# Tuning a nanobody against xenobiotic reductase B

The target is xenobiotic reductase B from Bacteroidales, or possibly one domain of it. The site is a mostly helical surface, mixing hydrophobic and polar side chains, with loops alongside.

Target sequence: MCEYAEIENIKLSNGKTIKQVNEEVSKEVERIYLEGWSKGIAIPYRDNKGNIHLANPDGSEDLVEFNRKERSYKILSRVADKGKGRYAYLLIELNKLL

Starting nanobody: QVQLVESGGGLVQAGGSLRLSCAASGRNFLISLTAWFRRAPGKEREFVAAINFVKETTYYTDSVKGRFTISRDHAKNTVSLQMNSLRPEDTAVYYCAAMPFLLESGHRGPSWGQGTRVTVSA

Predicted complex (target, then binder):
């Protein structure tokens, strides 16, 4: 049985709790997506197989390949429709910013 | 639901080394932090080491600093704990725990593995 409170308050070597570190990490990542999406900018991320996705401001995702010569992303396929991508849970917060 | 699977435990003599691994299976969720804990017989679970997935900052309890190294295995996309200079007091069941991102989780707790046993003989 995992008790959320039992481990979240354990202090790490930097004096912060596991909860505090998780909150900081989460807010930093989510801010990057929210800030970029508010400006219409798609955010790249790697999945667990090393493939690159563009997470679009409408919550869709495209599988892409980075072209080093052109220094740009080439869209290979749509892999998640509007509102279905991994970061689409952030659309509620995005609507508060727009 | 996400299941975590620890591997790499076993019996080793004092001064030896083991490498533990923690792999996630099941449905994808975004992980912000992965940590190792251990539970020795008759004792409470204690923190061992953690790694932050964004900056890859690492954290260690004092008794393992300089002996244990937590890292991500880029080829397998797993988290590993390299344990060197093992001592009998390191004997425990080792567990990994993965923390989801705050907004994604809806304040759900961490995901835990079932543990892997490490025995260090004198």
């Amino acid at each position: 049985m995992c008790e959320y409170a039992e481990i979240e308050n354990i202090k790490l070597s930097n004096g912060k709790t596991i909860k505090q570190v998780n909150e900081e990490v989460s807010k930093e990542v989510e801010r990057i997506y929210l800030e970029g999406w508010s400006k219409g900018i798609a955010i790249p991320y790697r999945d667990n197989k090393g493939n690159i996705h563009l997470a679009n401001p409408d919550g869709s995702e495209d599988l892409v390949e980075f072209n080093r010569k052109e220094r740009s992303y080439k869209i290979l396929s749509r892999v998640a429709d509007k509102g279905k991508g991994r970061y689409a849970y952030l659309l509620i917060e995005l609507n508060k910013l727009l | 639901q996400v299941q975590l699977v620890e591997s790499g435990g076993g019996l080793v003599q004092a001064g030896g080394s083991l490498r533990l691994s923690c792999a996630a299976s099941g449905r994808n969720f975004l992980i912000s932090l992965t940590a190792w804990f251990r539970r020795a017989p008759g004792k409470e679970r204690e923190f061992v080491a953690a790694i932050n997935f964004v900056k890859e900052t690492t954290y260690y309890t004092d008794s393992v600093k300089g002996r244990f190294t937590i890292s991500r295995d880029h080829a397998k996309n797993t988290v590993s704990l390299q344990m060197n200079s093992l001592r009998p007091e390191d004997t425990a069941v080792y567990y990994c725990a993965a923390m989801p991102f705050l907004l994604e989780s809806g304040h759900r707790g961490p995901s835990w593995g079932q543990g892997t046993r490490v025995t260090v003989s004198a």

All structures and outcomes here are computed predictions, untested by experiment. Numbering runs sequentially along each chain, not by an antibody scheme. Every swap is in the nanobody, and each variant is compared with the baseline, the best design so far.

## 1. Position 99

In CDR3, Met99 only grazes target Tyr4, Ile18 and Asn22. What happens on swapping methionine 99 to arginine?

The variant ranks lower, so methionine stays. No reliable pose emerges, but a charge may be unwelcome beside these partly hydrophobic residues.

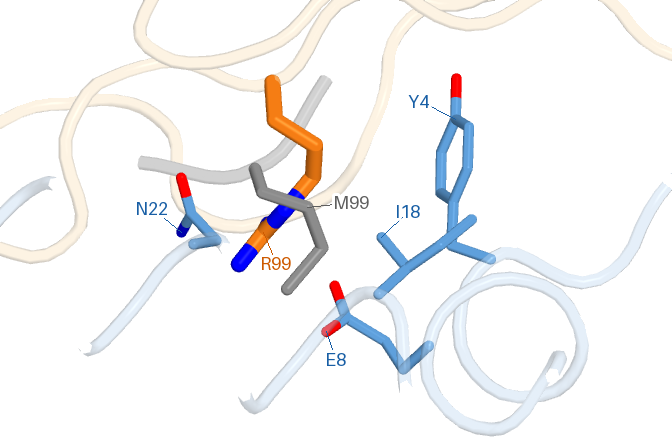
Methionine 99 (gray) to arginine (orange), with target Tyr4, Glu8, Ile18 and Asn22 (blue). The close-ups each come from a single predicted structure, whose polar contacts are dashed; the text follows the consensus of the predictions, so the two can differ.

## 2. Positions 99, 100 and 101

Beside the loosely fitting Met99, Pro100 makes a backbone hydrogen bond to target Asn22, and Phe101 rests against target Ser26 and Val29. What about methionine 99 to isoleucine, proline 100 to histidine and phenylalanine 101 to arginine?

This ranks higher and becomes the baseline. Ile99 nestles against target Tyr4, Ile18 and Asn22, His100 keeps the backbone bond, and Arg101 touches target Val29 and hydrogen-bonds to Tyr87. Closer packing and the added bond may both help.

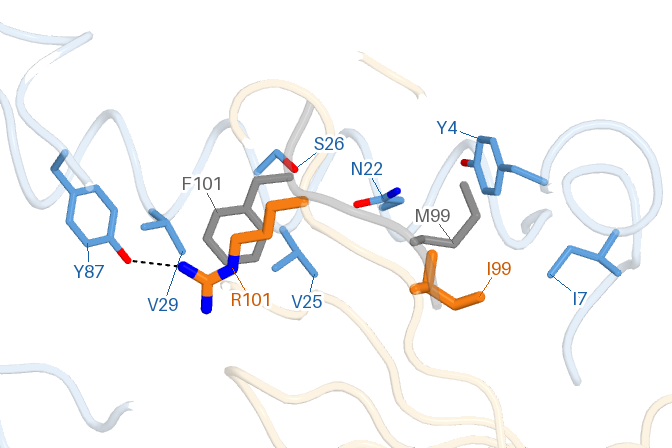
Phenylalanine 101 to arginine and methionine 99 to isoleucine, with target Tyr4, Asn22, Val29 and Tyr87.

## 3. Position 30

In CDR1, Leu30 contacts target Tyr45, Arg86 and Tyr87. How does leucine 30 to threonine fare?

It ranks about the same, and the baseline stands. Thr30 merely brushes target Arg86, suggesting that leucine's contacts are dispensable or offset by gains elsewhere.

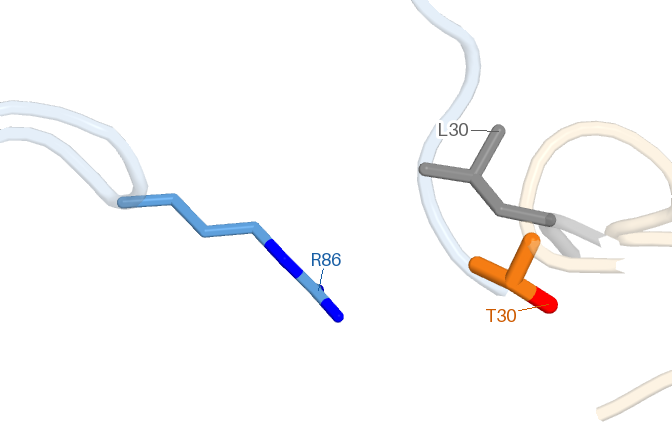
Leucine 30 to threonine near target Arg86, with the old binder overlaid on the new pose.

## 4. Position 59

In CDR2, Tyr59 lies against target Leu12 and Asn14. What follows from tyrosine 59 to threonine?

The variant ranks far lower and is dropped. It has no dependable pose; threonine is probably too short to cover this target loop as the ring does.

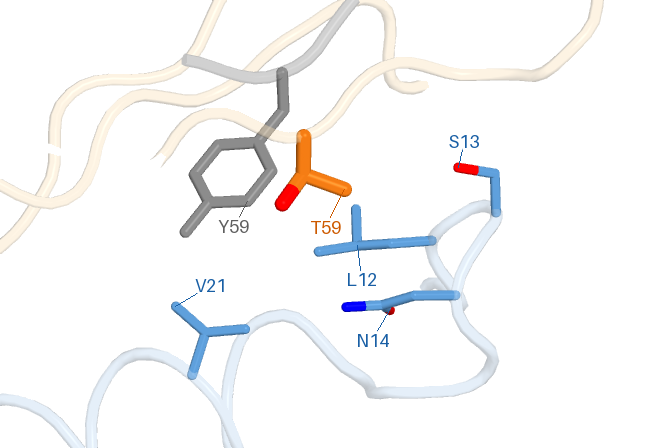
Tyrosine 59 to threonine, with target Leu12, Ser13, Asn14 and Val21.

## 5. Positions 32, 102 and 104

Ser32 hydrogen-bonds to target Asn22, Leu102 touches target Asn22, Glu23 and Ser26, and Glu104 has no steady partner. What comes of serine 32 to alanine, leucine 102 to serine and glutamate 104 to arginine?

The ranking hardly moves, and none is kept. Ala32 retains packing but loses the hydrogen bond, Ser102 makes backbone bonds with target Asn22 and Ser26, and Arg104 reaches target Tyr89. Gains and losses may cancel.

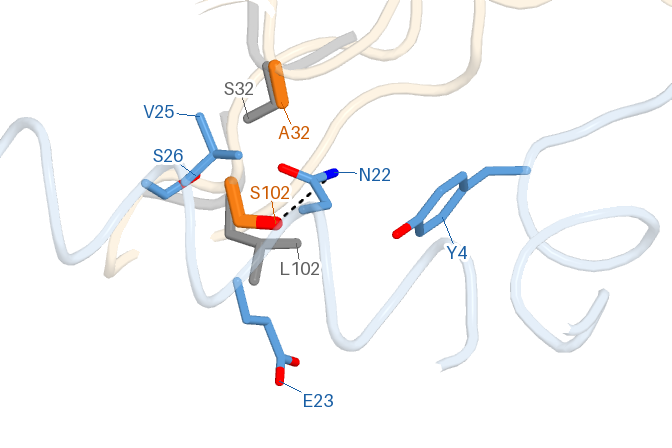
Leucine 102 to serine and serine 32 to alanine, with target Asn22, Glu23, Val25 and Ser26.

## 6. Position 54

Val54 in CDR2 touches target Val25. Does valine 54 to leucine change anything?

Yes: it ranks higher and is carried forward. Leu54 reaches target Glu28 and Val29 as well as Val25, so its extra length probably buries more of the helix surface.

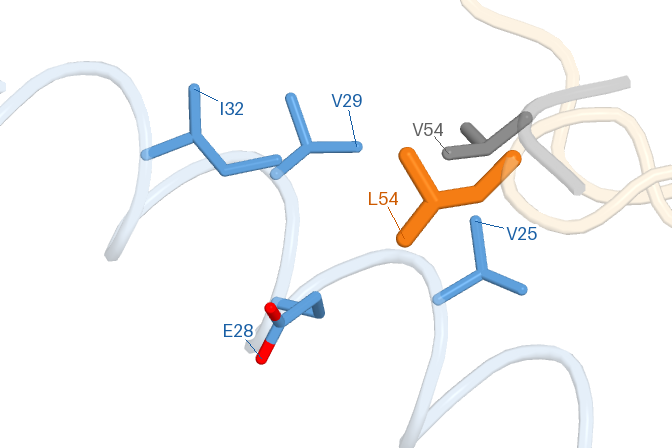
Valine 54 to leucine, with target Val25, Glu28, Val29 and Ile32.

## 7. Positions 28 and 101

Asn28 skims target Arg86, while Arg101 lies along target Val25, Ser26 and Val29 and hydrogen-bonds to Tyr87. Where do asparagine 28 to glutamate and arginine 101 to leucine lead?

They rank about level, leaving the baseline unchanged. Glu28 forms a salt bridge with target Arg86, while Leu101 keeps the packing without the hydrogen bond, perhaps an even trade.

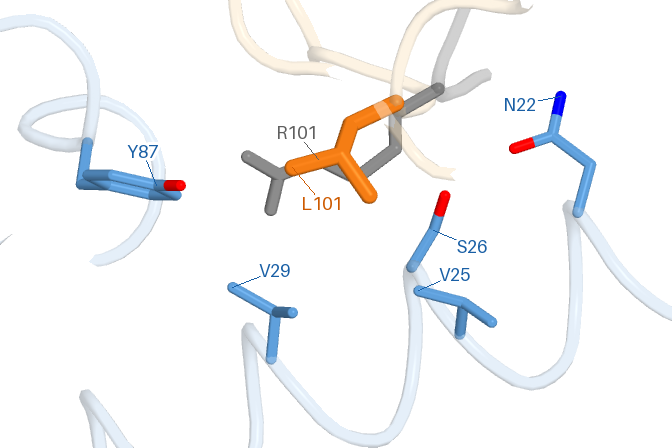
Arginine 101 to leucine, with target Val25, Ser26, Val29 and Tyr87.

## 8. Positions 30, 33 and 52

Leu30 meets target Arg86 and Tyr87, Leu33 meets target Val21 and Asn22, and Asn52 grazes target Val21 and Val25. How do leucine 30 to aspartate, leucine 33 to tryptophan and asparagine 52 to valine compare?

The trio ranks lower and is discarded. Trp33 spreads across more of the target and Val52 meets target Val25, but Asp30 has no lasting contact, and binder Ser32 loses its hold on target Asn22 and Val25. The bulky tryptophan may displace its neighbor.

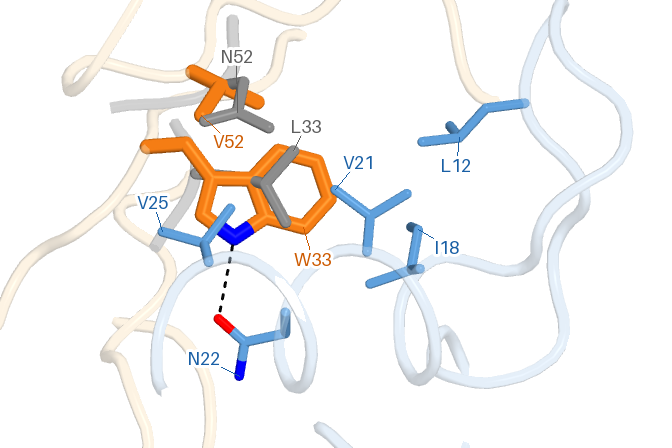
Leucine 33 to tryptophan and asparagine 52 to valine, with target Leu12, Ile18, Val21, Asn22 and Val25.

## 9. Positions 52, 100 and 108

Asn52 still grazes target Val21 and Val25, His100 has its backbone bond to target Asn22, and Arg108 lacks a stable contact. What of asparagine 52 to threonine, histidine 100 to phenylalanine and arginine 108 to tyrosine?

It is roughly a tie, so the baseline holds. Thr52 meets target Val25, Tyr108 meets target Tyr4, and Phe100 keeps the backbone bond. Lost framework contacts with target Ile7 and Ile10 may offset the gains.

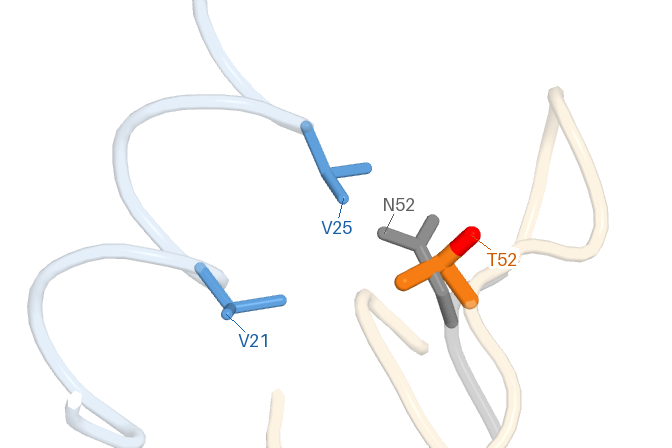
Asparagine 52 to threonine, with target Val21 and Val25.

## 10. Positions 28, 32 and 102

Asn28 brushes target Arg86, Ser32 engages target Asn22 and Val25, and Leu102 contacts target Glu23 and Ser26. What if we swap asparagine 28 to threonine, serine 32 to glycine and leucine 102 to serine?

This variant ranks far lower and is set aside. No trustworthy pose explains why. Ser102 is tolerated in variant 5, so suspicion falls on Thr28 or the flexible Gly32.

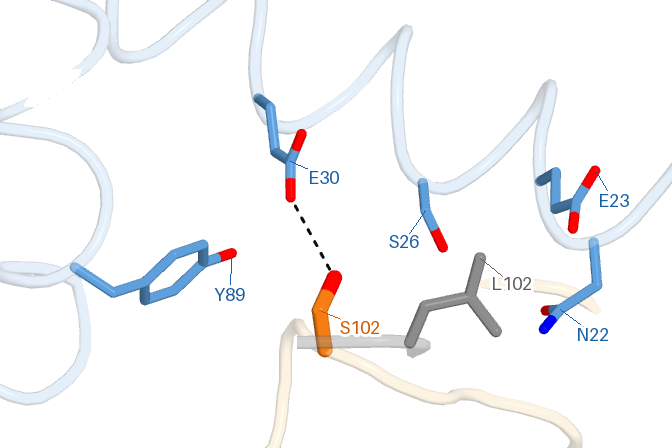
Leucine 102 to serine, with target Asn22, Glu23, Ser26, Glu30 and Tyr89.

## 11. Positions 32, 108 and 110

Ser32 bonds to target Asn22, Arg108 remains unpartnered, and Pro110 leans on target Ile7. How about serine 32 to asparagine, arginine 108 to tyrosine and proline 110 to alanine?

Together they rank higher, giving a new baseline. Asn32 adds a hydrogen bond to the backbone of target Asn22, Tyr108 covers target Tyr4, Asn22, Glu23 and Ser26, and Ala110 touches target Tyr4. Fuller contact around target Asn22 plausibly helps, though no single swap can claim the credit.

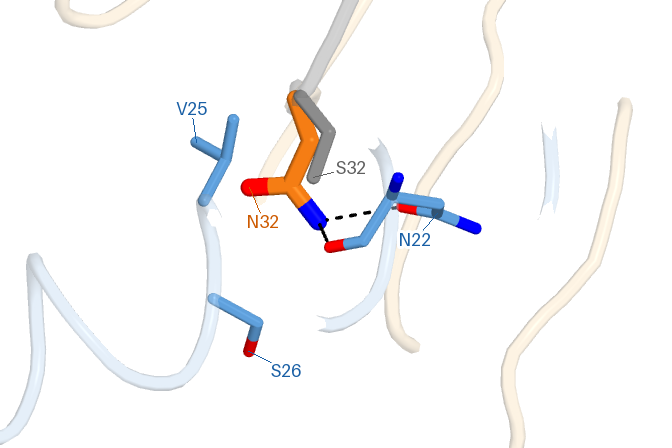
Serine 32 to asparagine, with target Asn22, Val25 and Ser26.

## 12. Positions 29 and 108

Phe29 scarcely reaches target Arg86, and Tyr108 covers the patch just described. What do phenylalanine 29 to tyrosine and tyrosine 108 to glutamine do?

The pair ranks higher and joins the baseline. Tyr29 makes a backbone hydrogen bond with target Arg86, and Gln108 hydrogen-bonds to target Tyr4 and Asn22. An amide both donates and accepts such bonds, which may suit these partners, though either swap could be responsible.

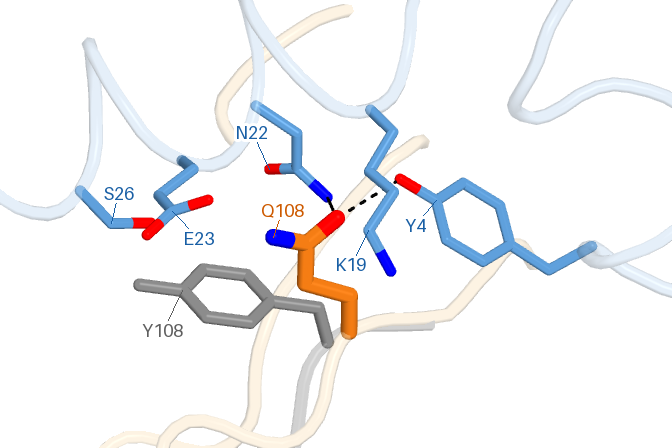
Tyrosine 108 to glutamine, with target Tyr4, Lys19, Asn22, Glu23 and Ser26.

## 13. Positions 33 and 99

Leu33 sits on target Val21, and Ile99 on target Ile7, Ile18 and Asn22. How does the design take leucine 33 to lysine and isoleucine 99 to leucine?

It ranks far lower, and neither swap survives. With no credible pose, the cause is uncertain: possibly charge beside target Val21, or altered branching at binder position 99.

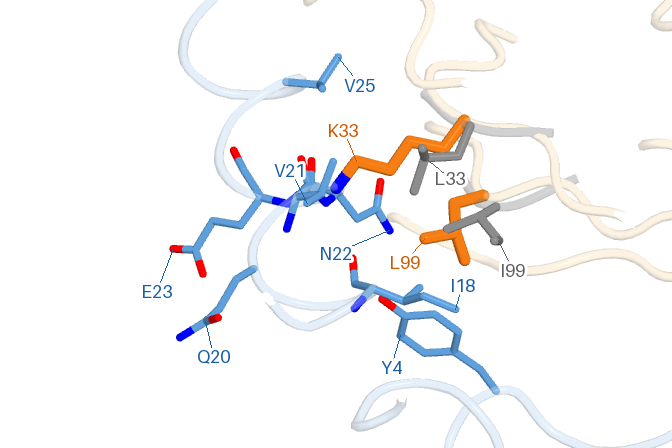
Isoleucine 99 to leucine and leucine 33 to lysine, overlaid on the earlier pose, with target Tyr4, Ile18, Val21 and Asn22.

## 14. Position 99

Ile99 still contacts target Ile7, Ile18 and Asn22. Where does isoleucine 99 to threonine rank?

Far lower, so isoleucine remains. Thr99 touches target Tyr4 and hydrogen-bonds to Asn22, but loses both target isoleucines. The new bond apparently cannot replace that hydrophobic packing.

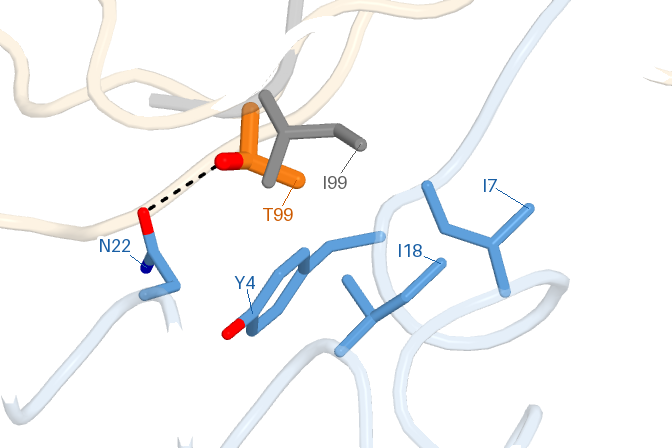
Isoleucine 99 to threonine, with target Tyr4, Ile7, Ile18 and Asn22.

## 15. Positions 30, 32 and 104

Leu30 now touches target Val29, Asn32 hydrogen-bonds to target Asn22 and Ser26, and Glu104 rests on target Tyr89. What results from leucine 30 to glutamine, asparagine 32 to glutamate and glutamate 104 to arginine?

The combination ranks far lower and is not kept. Gln30 bonds to target Tyr87, while Arg104 makes only glancing contact. Glu32 still bonds to target Ser26, but binder positions 32, 100 and 108 all lose their hydrogen bonds to target Asn22. Glutamate's charged side chain cannot donate one, which may unravel this network.

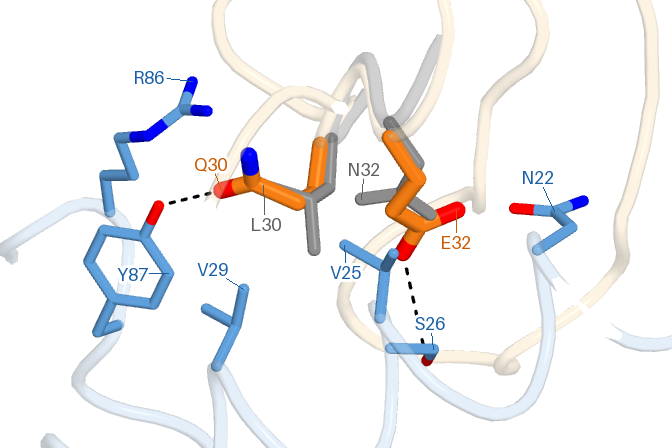
Asparagine 32 to glutamate and leucine 30 to glutamine, with target Asn22, Ser26, Val29 and Tyr87.

## 16. Positions 54, 58 and 99

Leu54 spans target Val25, Glu28, Val29 and Ile32, Thr58 skims target Ser13, and Ile99 meets target Ile7, Ile18 and Asn22. What happens with leucine 54 to serine, threonine 58 to glutamine and isoleucine 99 to serine?

The variant ranks far lower, and the baseline stays. There is no reliable pose, but the small, polar serines probably give up two hydrophobic anchors.

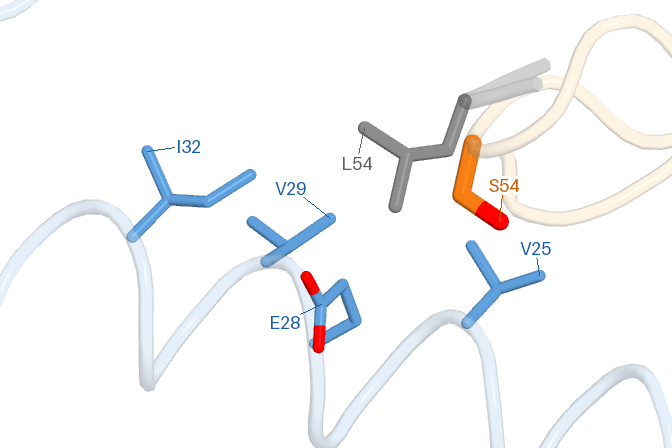
Leucine 54 to serine, overlaid on the earlier pose, with target Val25, Glu28, Val29 and Ile32.

## What this target wants

The best design carries the swaps of variants 2, 6, 11 and 12. It ranks far higher than the start, with a confidently predicted interface.

Its sequence: QVQLVESGGGLVQAGGSLRLSCAASGRNYLINLTAWFRRAPGKEREFVAAINFLKETTYYTDSVKGRFTISRDHAKNTVSLQMNSLRPEDTAVYYCAAIHRLLESGHQGASWGQGTRVTVSA

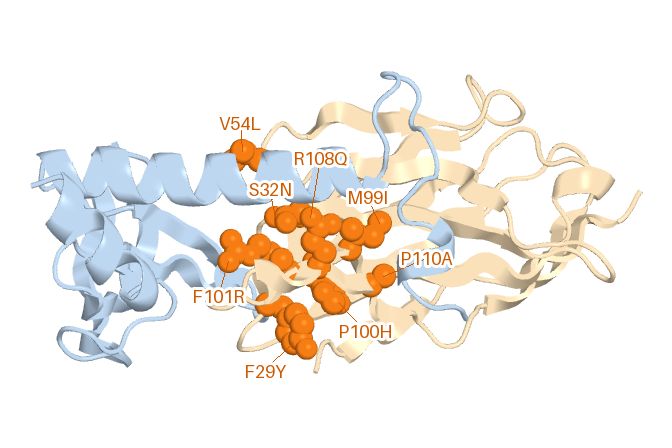
The final complex, with the target pale blue, the binder pale orange and side chains that differ from the start as orange spheres.

The predictions most clearly favor three binder side chains, each tested by a lone swap: hydrophobic Ile99 against target Ile7 and Ile18, Leu54 reaching along target Val25 and Val29, and aromatic Tyr59 over target Leu12. Framework Phe37, Phe47 and Trp112 add hydrophobic contacts, though no variant tests them.

They also favor hydrogen bonds around target Asn22, supplied by neutral amides at binder positions 32 and 108 and a backbone bond at 100. That evidence comes only from combined swaps.

They disfavor charged or small polar residues at binder position 99 and threonine at 59. Less certainly, they argue against glycine or glutamate at 32, lysine or tryptophan at 33, and serine at 54. New contacts appear most useful when the hydrophobic anchors and the bonds to target Asn22 stay intact.